A nanobody against a DUF2783 protein

The target is a DUF2783 domain-containing protein from Pseudomonadota, or possibly one domain of it. The site is a mostly helical stretch bearing both charged and hydrophobic side chains.

Target sequence: MSTLILTPNIPNGDDFYEKLLNAHEGLSKEQSDALNARLILVLSNHIGDMNILEQALDAAKTAGQAS

Starting nanobody: QVQLQESGGGLVQAGGSLRLSCAASGRTSSIFEMGWFRQAPGTEREFVAAIMVAIRLTYYADSVKGRFTISIDKAKNTVYLQMNSLKPEDTAVYYCAAISWSSYYLEYDYWGQGTQVTVSS

Predicted structure:
């Protein structure tokens, strides 16, 4: 029953994207990678639905790997 | 709810190696990240290394990168800091610390009592 939403779903999404970019300002690559990893784990924990999380992993892993 | 106990500190000659251990007990399944900090007399505590437990992502302070390695044995709930090519400026009390999923703002809320590392020249 649970299905990953892949169409726009964040109200005022541009505002969030700006905040995300600002969170990275001044960070080294290593620090930015750590921020991203932490954010992914926090958001995944909030979602808490294995069907959604598996679909998200599949989408992220295979979307650009046609060959 | 998480208790941390460091071990492995001591006196070592410059250029030598030492391995610190940090055993975690209590609600260890709630641990998000474990790290090492150090403090020399007259200085502020500084970050050394950390590992995000679930995915084993590691990151290091620039001053120790290439010389120190953090790792975890999840079966023993124990984090290690392998310190190679030690220098006198690495002399400090080393603290183990942890972030729990229950931590407000995912901050380091759990700390060990520290273990002394002394590097002689």
């Amino acid at each position: 029953m649970s299905t990953l939403i892949l169409t726009p779903n964040i109200p005022n999404g541009d505002d969030f994207y700006e905040k995300l970019l600002n969170a990275h300002e001044g960070l080294s690559k290593e620090q930015s990678d750590a921020l991203n990893a932490r954010l992914i784990l926090v958001l995944s924990n909030h979602i808490g639905d294995m069907n959604i999380l598996e679909q998200a992993l599949d989408a992220a892993k295979t979307a650009g790997q046609a060959s | 709810q998480v208790q941390l106990q460091e071990s492995g500190g001591g006196l070592v000659q410059a250029g030598g190696s030492l391995r610190l251990s940090c055993a975690a007990s209590g609600r260890t399944s709630s641990i998000f990240e474990m790290g090492w900090f150090r403090q020399a007399p007259g200085t502020e505590r500084e970050f050394v290394a950390a590992i995000m437990v679930a995915i084993r992502l590691t990151y290091y302070a620039d001053s120790v990168k290439g010389r120190f390695t953090i790792s975890i044995d999840k079966a023993k709930n124990t984090v290690y800091l392998q310190m190679n090519s030690l220098k006198p400026e690495d002399t400090a009390v080393y603290y183990c610390a942890a972030i729990s999923w229950s931590s407000y703002y995912l901050e380091y809320d759990y700390w060990g009592q520290g273990t002394q590392v002394t590097v002689s020249s």

All structures, and the effect of every substitution, are inferred from computation rather than measured. Numbering is sequential along each chain, not by an antibody scheme.

At the start, the binder's CDR1 meets target Arg38 and Leu41, CDR2 lies along the helix from Glu30 to Leu41, and CDR3 reaches on to Val42 and Asn45. The framework holds target Glu30 through a backbone hydrogen bond from Tyr60 and a salt bridge from Lys65.

The first candidate changes tryptophan 101 to tyrosine in CDR3, where the indole rests on target Leu41, Val42 and Asn45. The computed result is weaker binding. No reliable pose emerges, but the smaller ring may cover this patch less well.

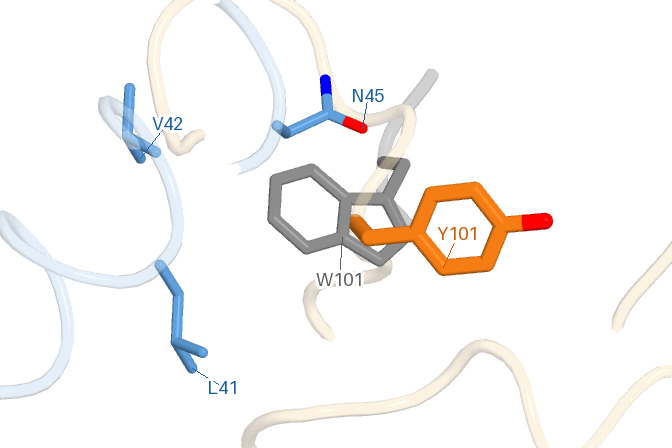
Tryptophan 101 to tyrosine, with the old side chain gray, the new one orange, and target Leu41, Val42 and Asn45 blue. These views use one predicted model apiece and draw its polar contacts as dashes; some don't hold up in repeat predictions, and the text doesn't count them.

Tryptophan 101 to alanine removes the same ring altogether. Predicted binding goes down. The placement is uncertain, though lost hydrophobic surface is a likely cause, and the starting design remains the current lead.

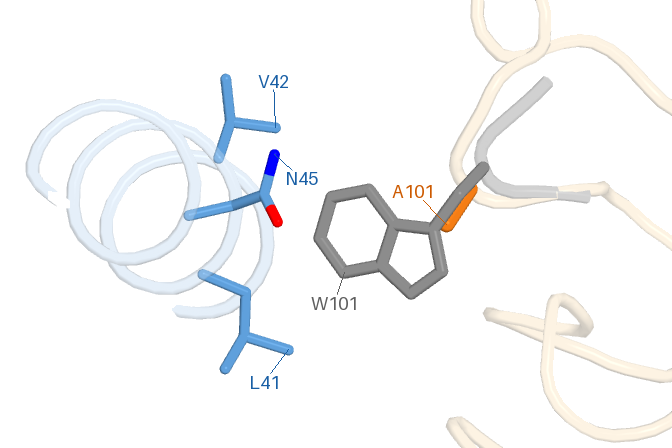
Tryptophan 101 to alanine, laid onto the earlier pose beside target Leu41, Val42 and Asn45.

In CDR2, leucine 57 to valine comes with tyrosine 59 to valine. The leucine grazes target Asp33, Ala34 and Ala37, while the tyrosine lies against Glu30 and Ala34. Once both valines are in, affinity is expected to be higher, and this becomes the current lead. Binder Val57 settles on target Ala37, and Val59 keeps target Glu30. Shorter side chains may let the loop sit closer, although this candidate cannot separate their contributions.

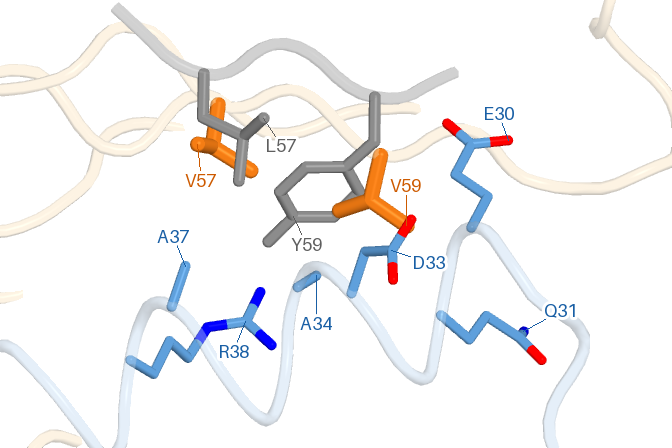
Leucine 57 and tyrosine 59 to valine, facing target Glu30, Gln31, Asp33, Ala34, Ala37 and Arg38.

Next, isoleucine 55 to tryptophan and valine 59 to tyrosine replace CDR2 residues touching target Leu41 and Glu30, respectively. If both are introduced, modelled binding weakens greatly. There is no dependable pose, so crowding by the two rings is only a guess.

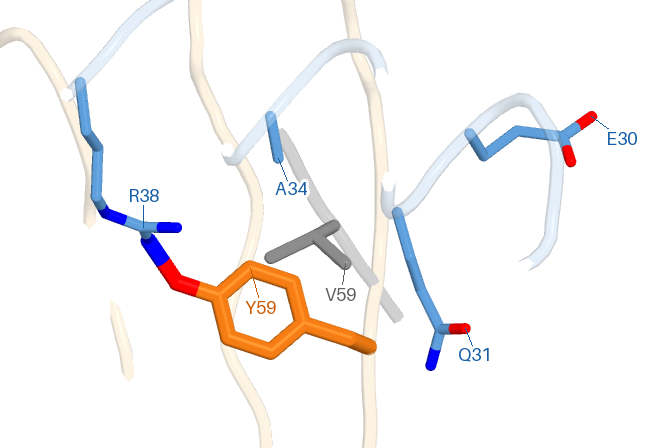
Valine 59 to tyrosine, near target Glu30, Gln31, Ala34 and Arg38.

Phenylalanine 32 to tyrosine in CDR1 is paired with threonine 58 to serine in CDR2. The phenylalanine leans on target Arg38 and Leu41, and the threonine just brushes Glu30. Together they appear to disfavor predicted binding. The geometry is unresolved, but the added hydroxyl could be costly to bury.

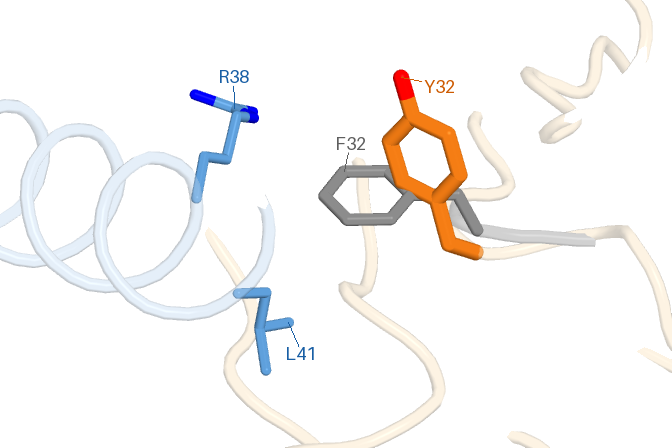
Phenylalanine 32 to tyrosine, laid onto the earlier pose beside target Arg38 and Leu41.

Methionine 52 to glutamine comes with threonine 58 to histidine. This CDR2 methionine spans target Ala34, Ala37 and Arg38, while the threonine is peripheral. Binding is computed to be far weaker, with no settled pose. An amide probably suits the alanine surface poorly, though the histidine may contribute.

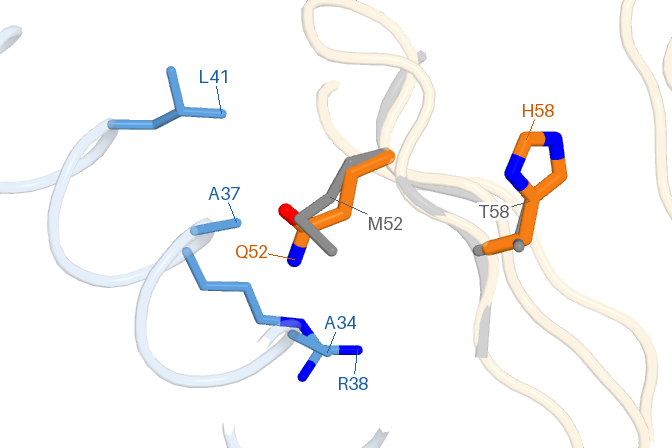
Methionine 52 to glutamine and threonine 58 to histidine, laid onto the earlier pose by target Ala34, Ala37, Arg38 and Leu41.

Phenylalanine 32 to leucine and leucine 106 to serine replace the ring on target Arg38 and Leu41 and a CDR3 residue that now only skims target Val42. Predicted binding drops sharply. Both give up nonpolar surface, but without a trustworthy pose or separate variants, neither can take the blame.

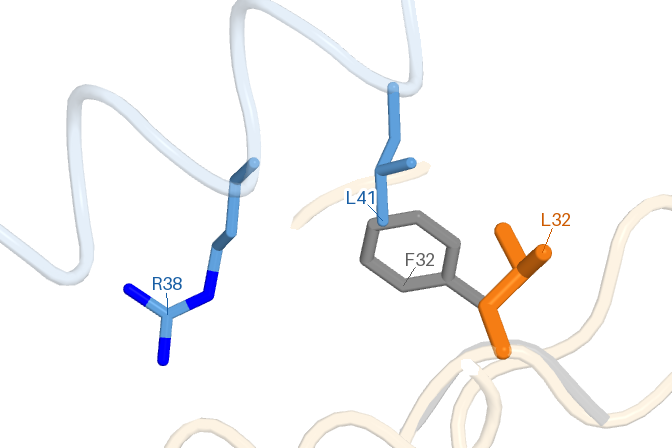
Phenylalanine 32 to leucine, laid onto the earlier pose beside target Arg38 and Leu41.

Methionine 52 to isoleucine revisits the position over target Ala34, Ala37 and Arg38. With it in the sequence, expected affinity is higher, and the candidate becomes the current lead. The isoleucine keeps target Ala34 and Arg38 but gives up Ala37. Added contact does not explain the gain; a stiffer hydrophobic side chain may cost less to order.

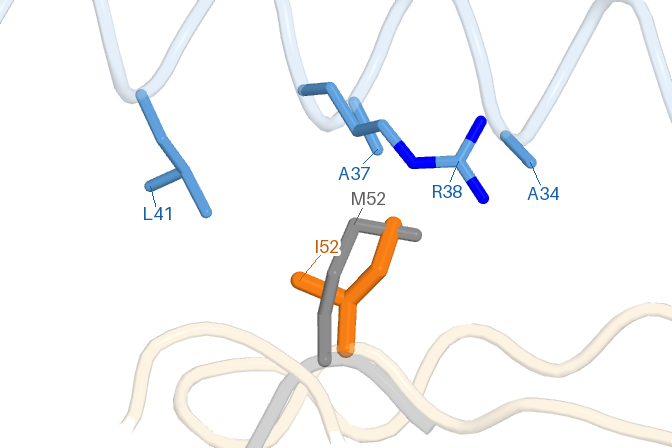
Methionine 52 to isoleucine, facing target Ala34, Ala37, Arg38 and Leu41.

Valine 57 to isoleucine adds a carbon against target Ala34 and Ala37. If it is introduced, modelled binding stays about the same, so the valine is retained. The isoleucine touches the same alanines, while binder Val59 loses target Gln31 and Ala34. The extra bulk seems to buy nothing overall.

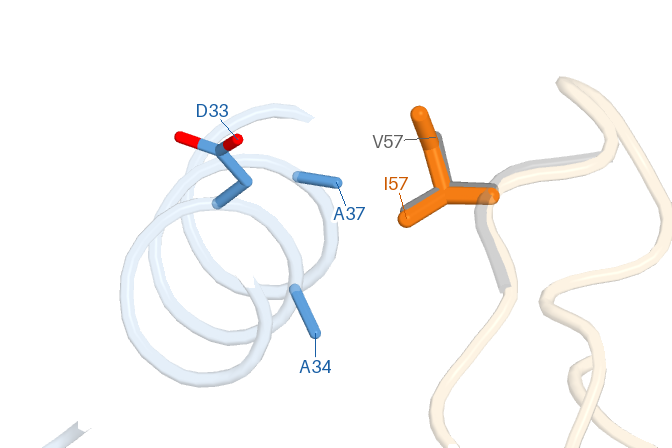
Valine 57 to isoleucine, near target Asp33, Ala34 and Ala37.

Glutamate 33 to serine alters the binder's CDR1 residue that forms a salt bridge with target Arg38. On its own, it appears to disfavor predicted binding strongly. No convincing pose results, but a short, neutral side chain cannot supply that charge pairing.

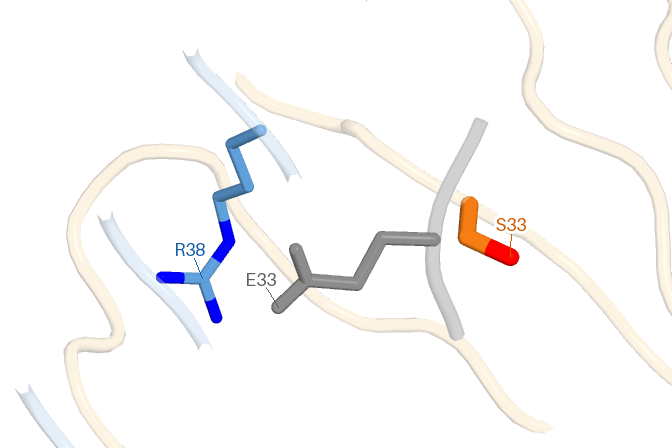
Glutamate 33 to serine, opposite target Arg38.

Glutamate 33 to leucine gives the same target arginine a hydrophobic neighbor. The computed outcome is much weaker binding, again with an uncertain pose. Bulk apparently cannot stand in for the carboxylate.

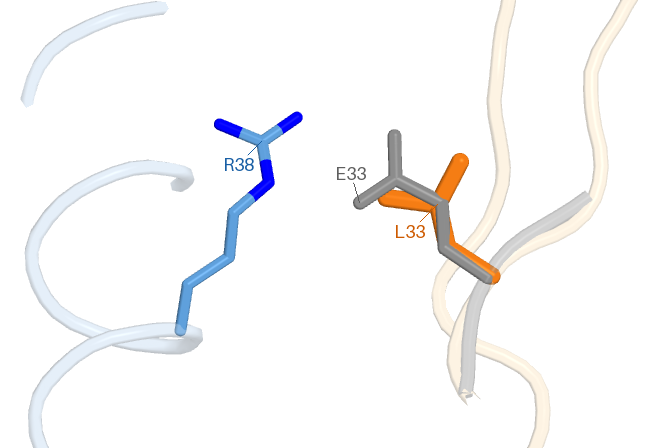
Glutamate 33 to leucine, laid onto the earlier pose opposite target Arg38.

Tryptophan 101 to valine returns to the patch of target Leu41, Val42 and Asn45. Modelled binding goes down. The valine reaches only Leu41, and CDR2 shifts, with binder Ile55 leaving target Leu41 and binder Val57 moving toward target Glu30 and Asp33. As with tyrosine and alanine, the indole's breadth seems to be missed.

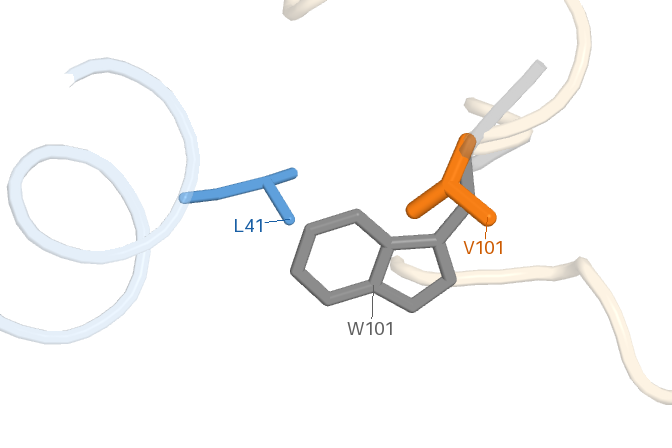
Tryptophan 101 to valine beside target Leu41, with the old binder laid onto the new pose.

Phenylalanine 32 to serine and valine 57 to histidine change the ring on target Arg38 and Leu41 and the residue over Ala34 and Ala37. With both in place, predicted affinity is far lower. The pose is indeterminate, but either polar replacement could spoil nonpolar packing.

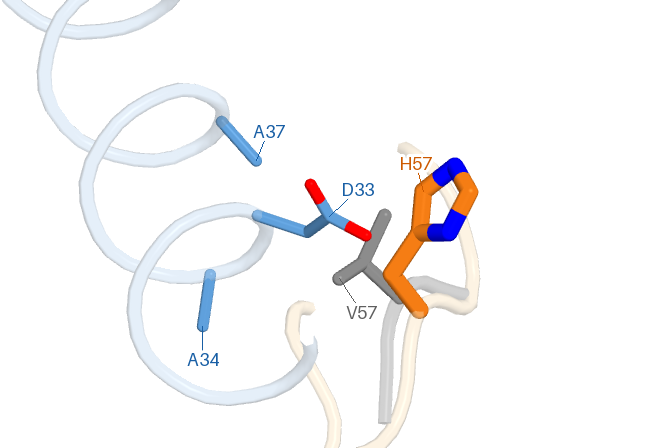
Valine 57 to histidine, laid onto the earlier pose near target Asp33, Ala34 and Ala37.

Phenylalanine 32 to tyrosine now accompanies threonine 58 to glycine, altering that same ring and the light touch on target Glu30. If both are introduced, binding is expected to weaken greatly. The tyrosine hydrogen bonds to the backbone of target Ala37 and lies against Ala37 and Leu41, leaving Arg38. Binder Ile55 and Val57 lose their hydrophobic partners. The new bond may come at the price of displacing CDR2, though the glycine could also loosen that loop.

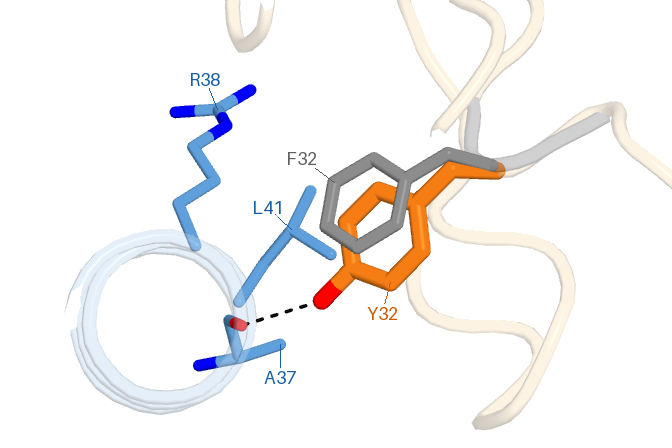
Phenylalanine 32 to tyrosine by target Ala37, Arg38 and Leu41, with the old binder laid onto the new pose.

Glutamate 33 to aspartate shortens the partner of target Arg38, while threonine 58 to arginine changes the residue beside target Glu30. Together they appear to disfavor modelled binding heavily. The salt bridge survives, binder Arg58 finds no stable partner, and binder Val59 loses target Glu30. The shorter acid may strain the fit, or the arginine may disturb CDR2; the contacts do not decide it.

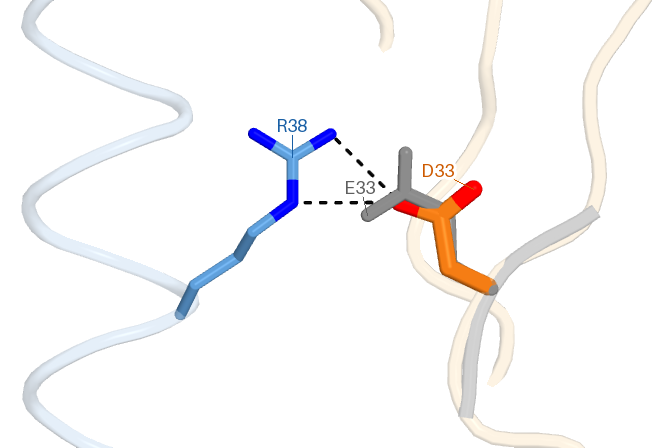
Glutamate 33 to aspartate, opposite target Arg38.

Valine 59 to tyrosine, alone this time, restores the original residue over target Glu30, Gln31 and Ala34. Binding is computed to be weaker. The tyrosine loses target Gln31 but adds packing and a hydrogen bond to Arg38, perhaps disturbing an arginine that is already well paired. This suggests Val59 contributed to the earlier gain from the two valines.

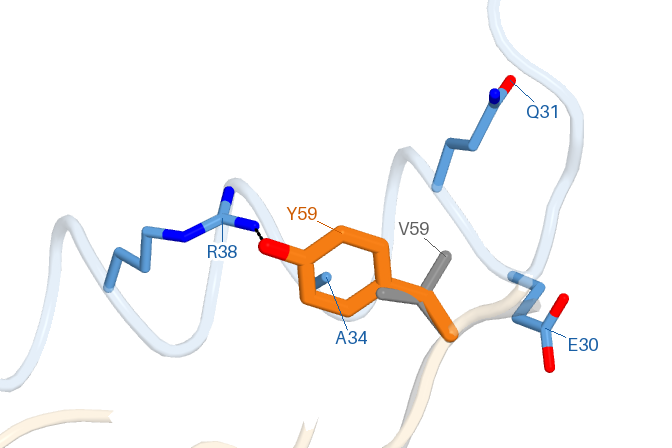
Valine 59 to tyrosine, facing target Glu30, Gln31, Ala34 and Arg38.

Phenylalanine 32 to serine, also alone, takes the ring off target Arg38 and Leu41. Predicted binding falls steeply. The serine hardly reaches Leu41, and binder Ile52, Ile55 and Val57 lose target Arg38, Leu41 and Ala34, respectively. The ring probably helps hold CDR2 in register.

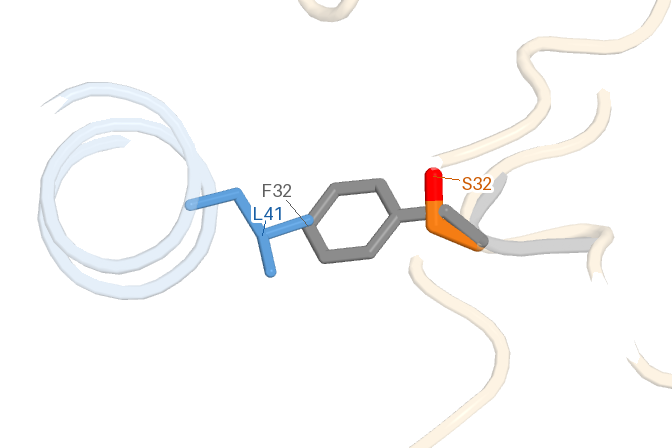
Phenylalanine 32 to serine beside target Leu41, with the old binder laid onto the new pose.

Isoleucine 55 to leucine moves the branch point of a side chain now resting on target Ala37 and Leu41. Once it is in, expected affinity is higher, making this the current lead. The leucine keeps both contacts, and binder Ala54 now meets target Leu41 too, suggesting a snugger fit of the loop.

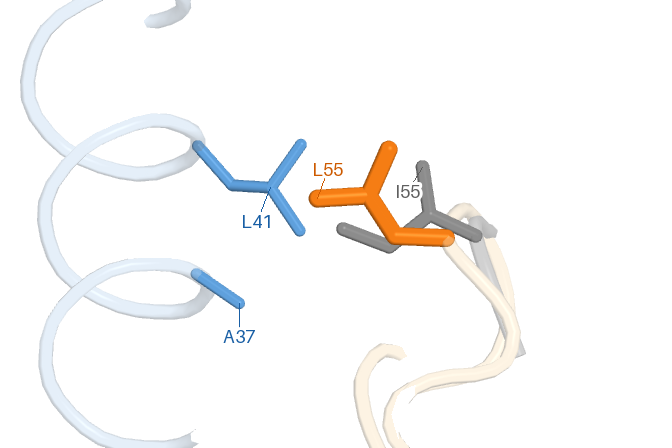
Isoleucine 55 to leucine, against target Ala37 and Leu41.

Isoleucine 52 to tyrosine and leucine 55 to asparagine change the residues covering target Ala34, Ala37, Arg38 and Leu41. If both are introduced, modelled binding weakens severely, and no firm pose is found. The ring may be too large, the amide too polar, or both.

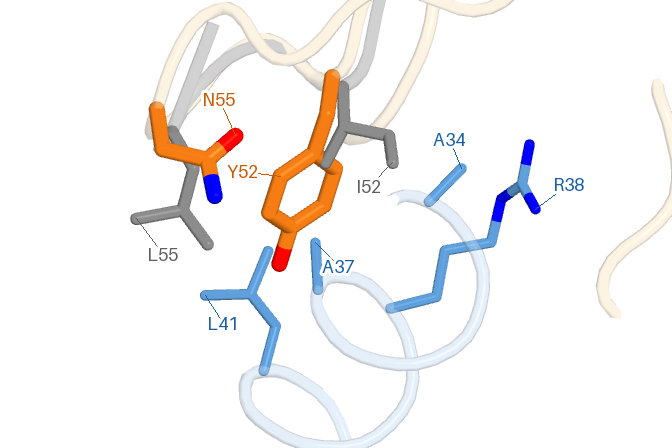
Isoleucine 52 to tyrosine and leucine 55 to asparagine, laid onto the earlier pose by target Ala34, Ala37, Arg38 and Leu41.

The best design carries methionine 52 to isoleucine, isoleucine 55 to leucine, leucine 57 to valine and tyrosine 59 to valine, all in CDR2. It is predicted to bind far better than the start, with moderate confidence in its interface.

Final sequence: QVQLQESGGGLVQAGGSLRLSCAASGRTSSIFEMGWFRQAPGTEREFVAAIIVALRVTVYADSVKGRFTISIDKAKNTVYLQMNSLKPEDTAVYYCAAISWSSYYLEYDYWGQGTQVTVSS

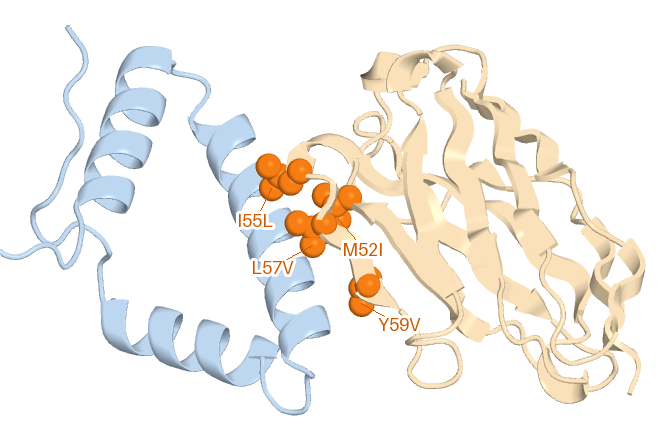
The final complex, with the target pale blue, the binder pale orange and the side chains that differ from the start as orange spheres.

The predictions favor a binder that pairs with target Arg38 and covers the hydrophobic surface around it. On the binder, that means Glu33 for the salt bridge, Phe32 against target Arg38 and Leu41, and the broad ring of Trp101 over target Leu41 and Asn45. Framework Tyr60 and Lys65 still hold target Glu30, though their importance is untested.

Along CDR2, the predictions favor aliphatic side chains of modest size: Ile52 on target Ala34 and Arg38, Leu55 on target Ala37 and Leu41, Val57 over the two alanines (where isoleucine does about as well), and Val59 by target Glu30, Gln31 and Ala34. They argue against neutralizing binder position 33, shrinking 32 or 101, and restoring tyrosine at 59. Polar or aromatic residues at 52, 55 and 57, tyrosine at 32, aspartate at 33 and changes at 58 also fare poorly, but are seen only in paired substitutions. Throughout, the modelled fit along the helix seems to matter more than an extra hydrogen bond.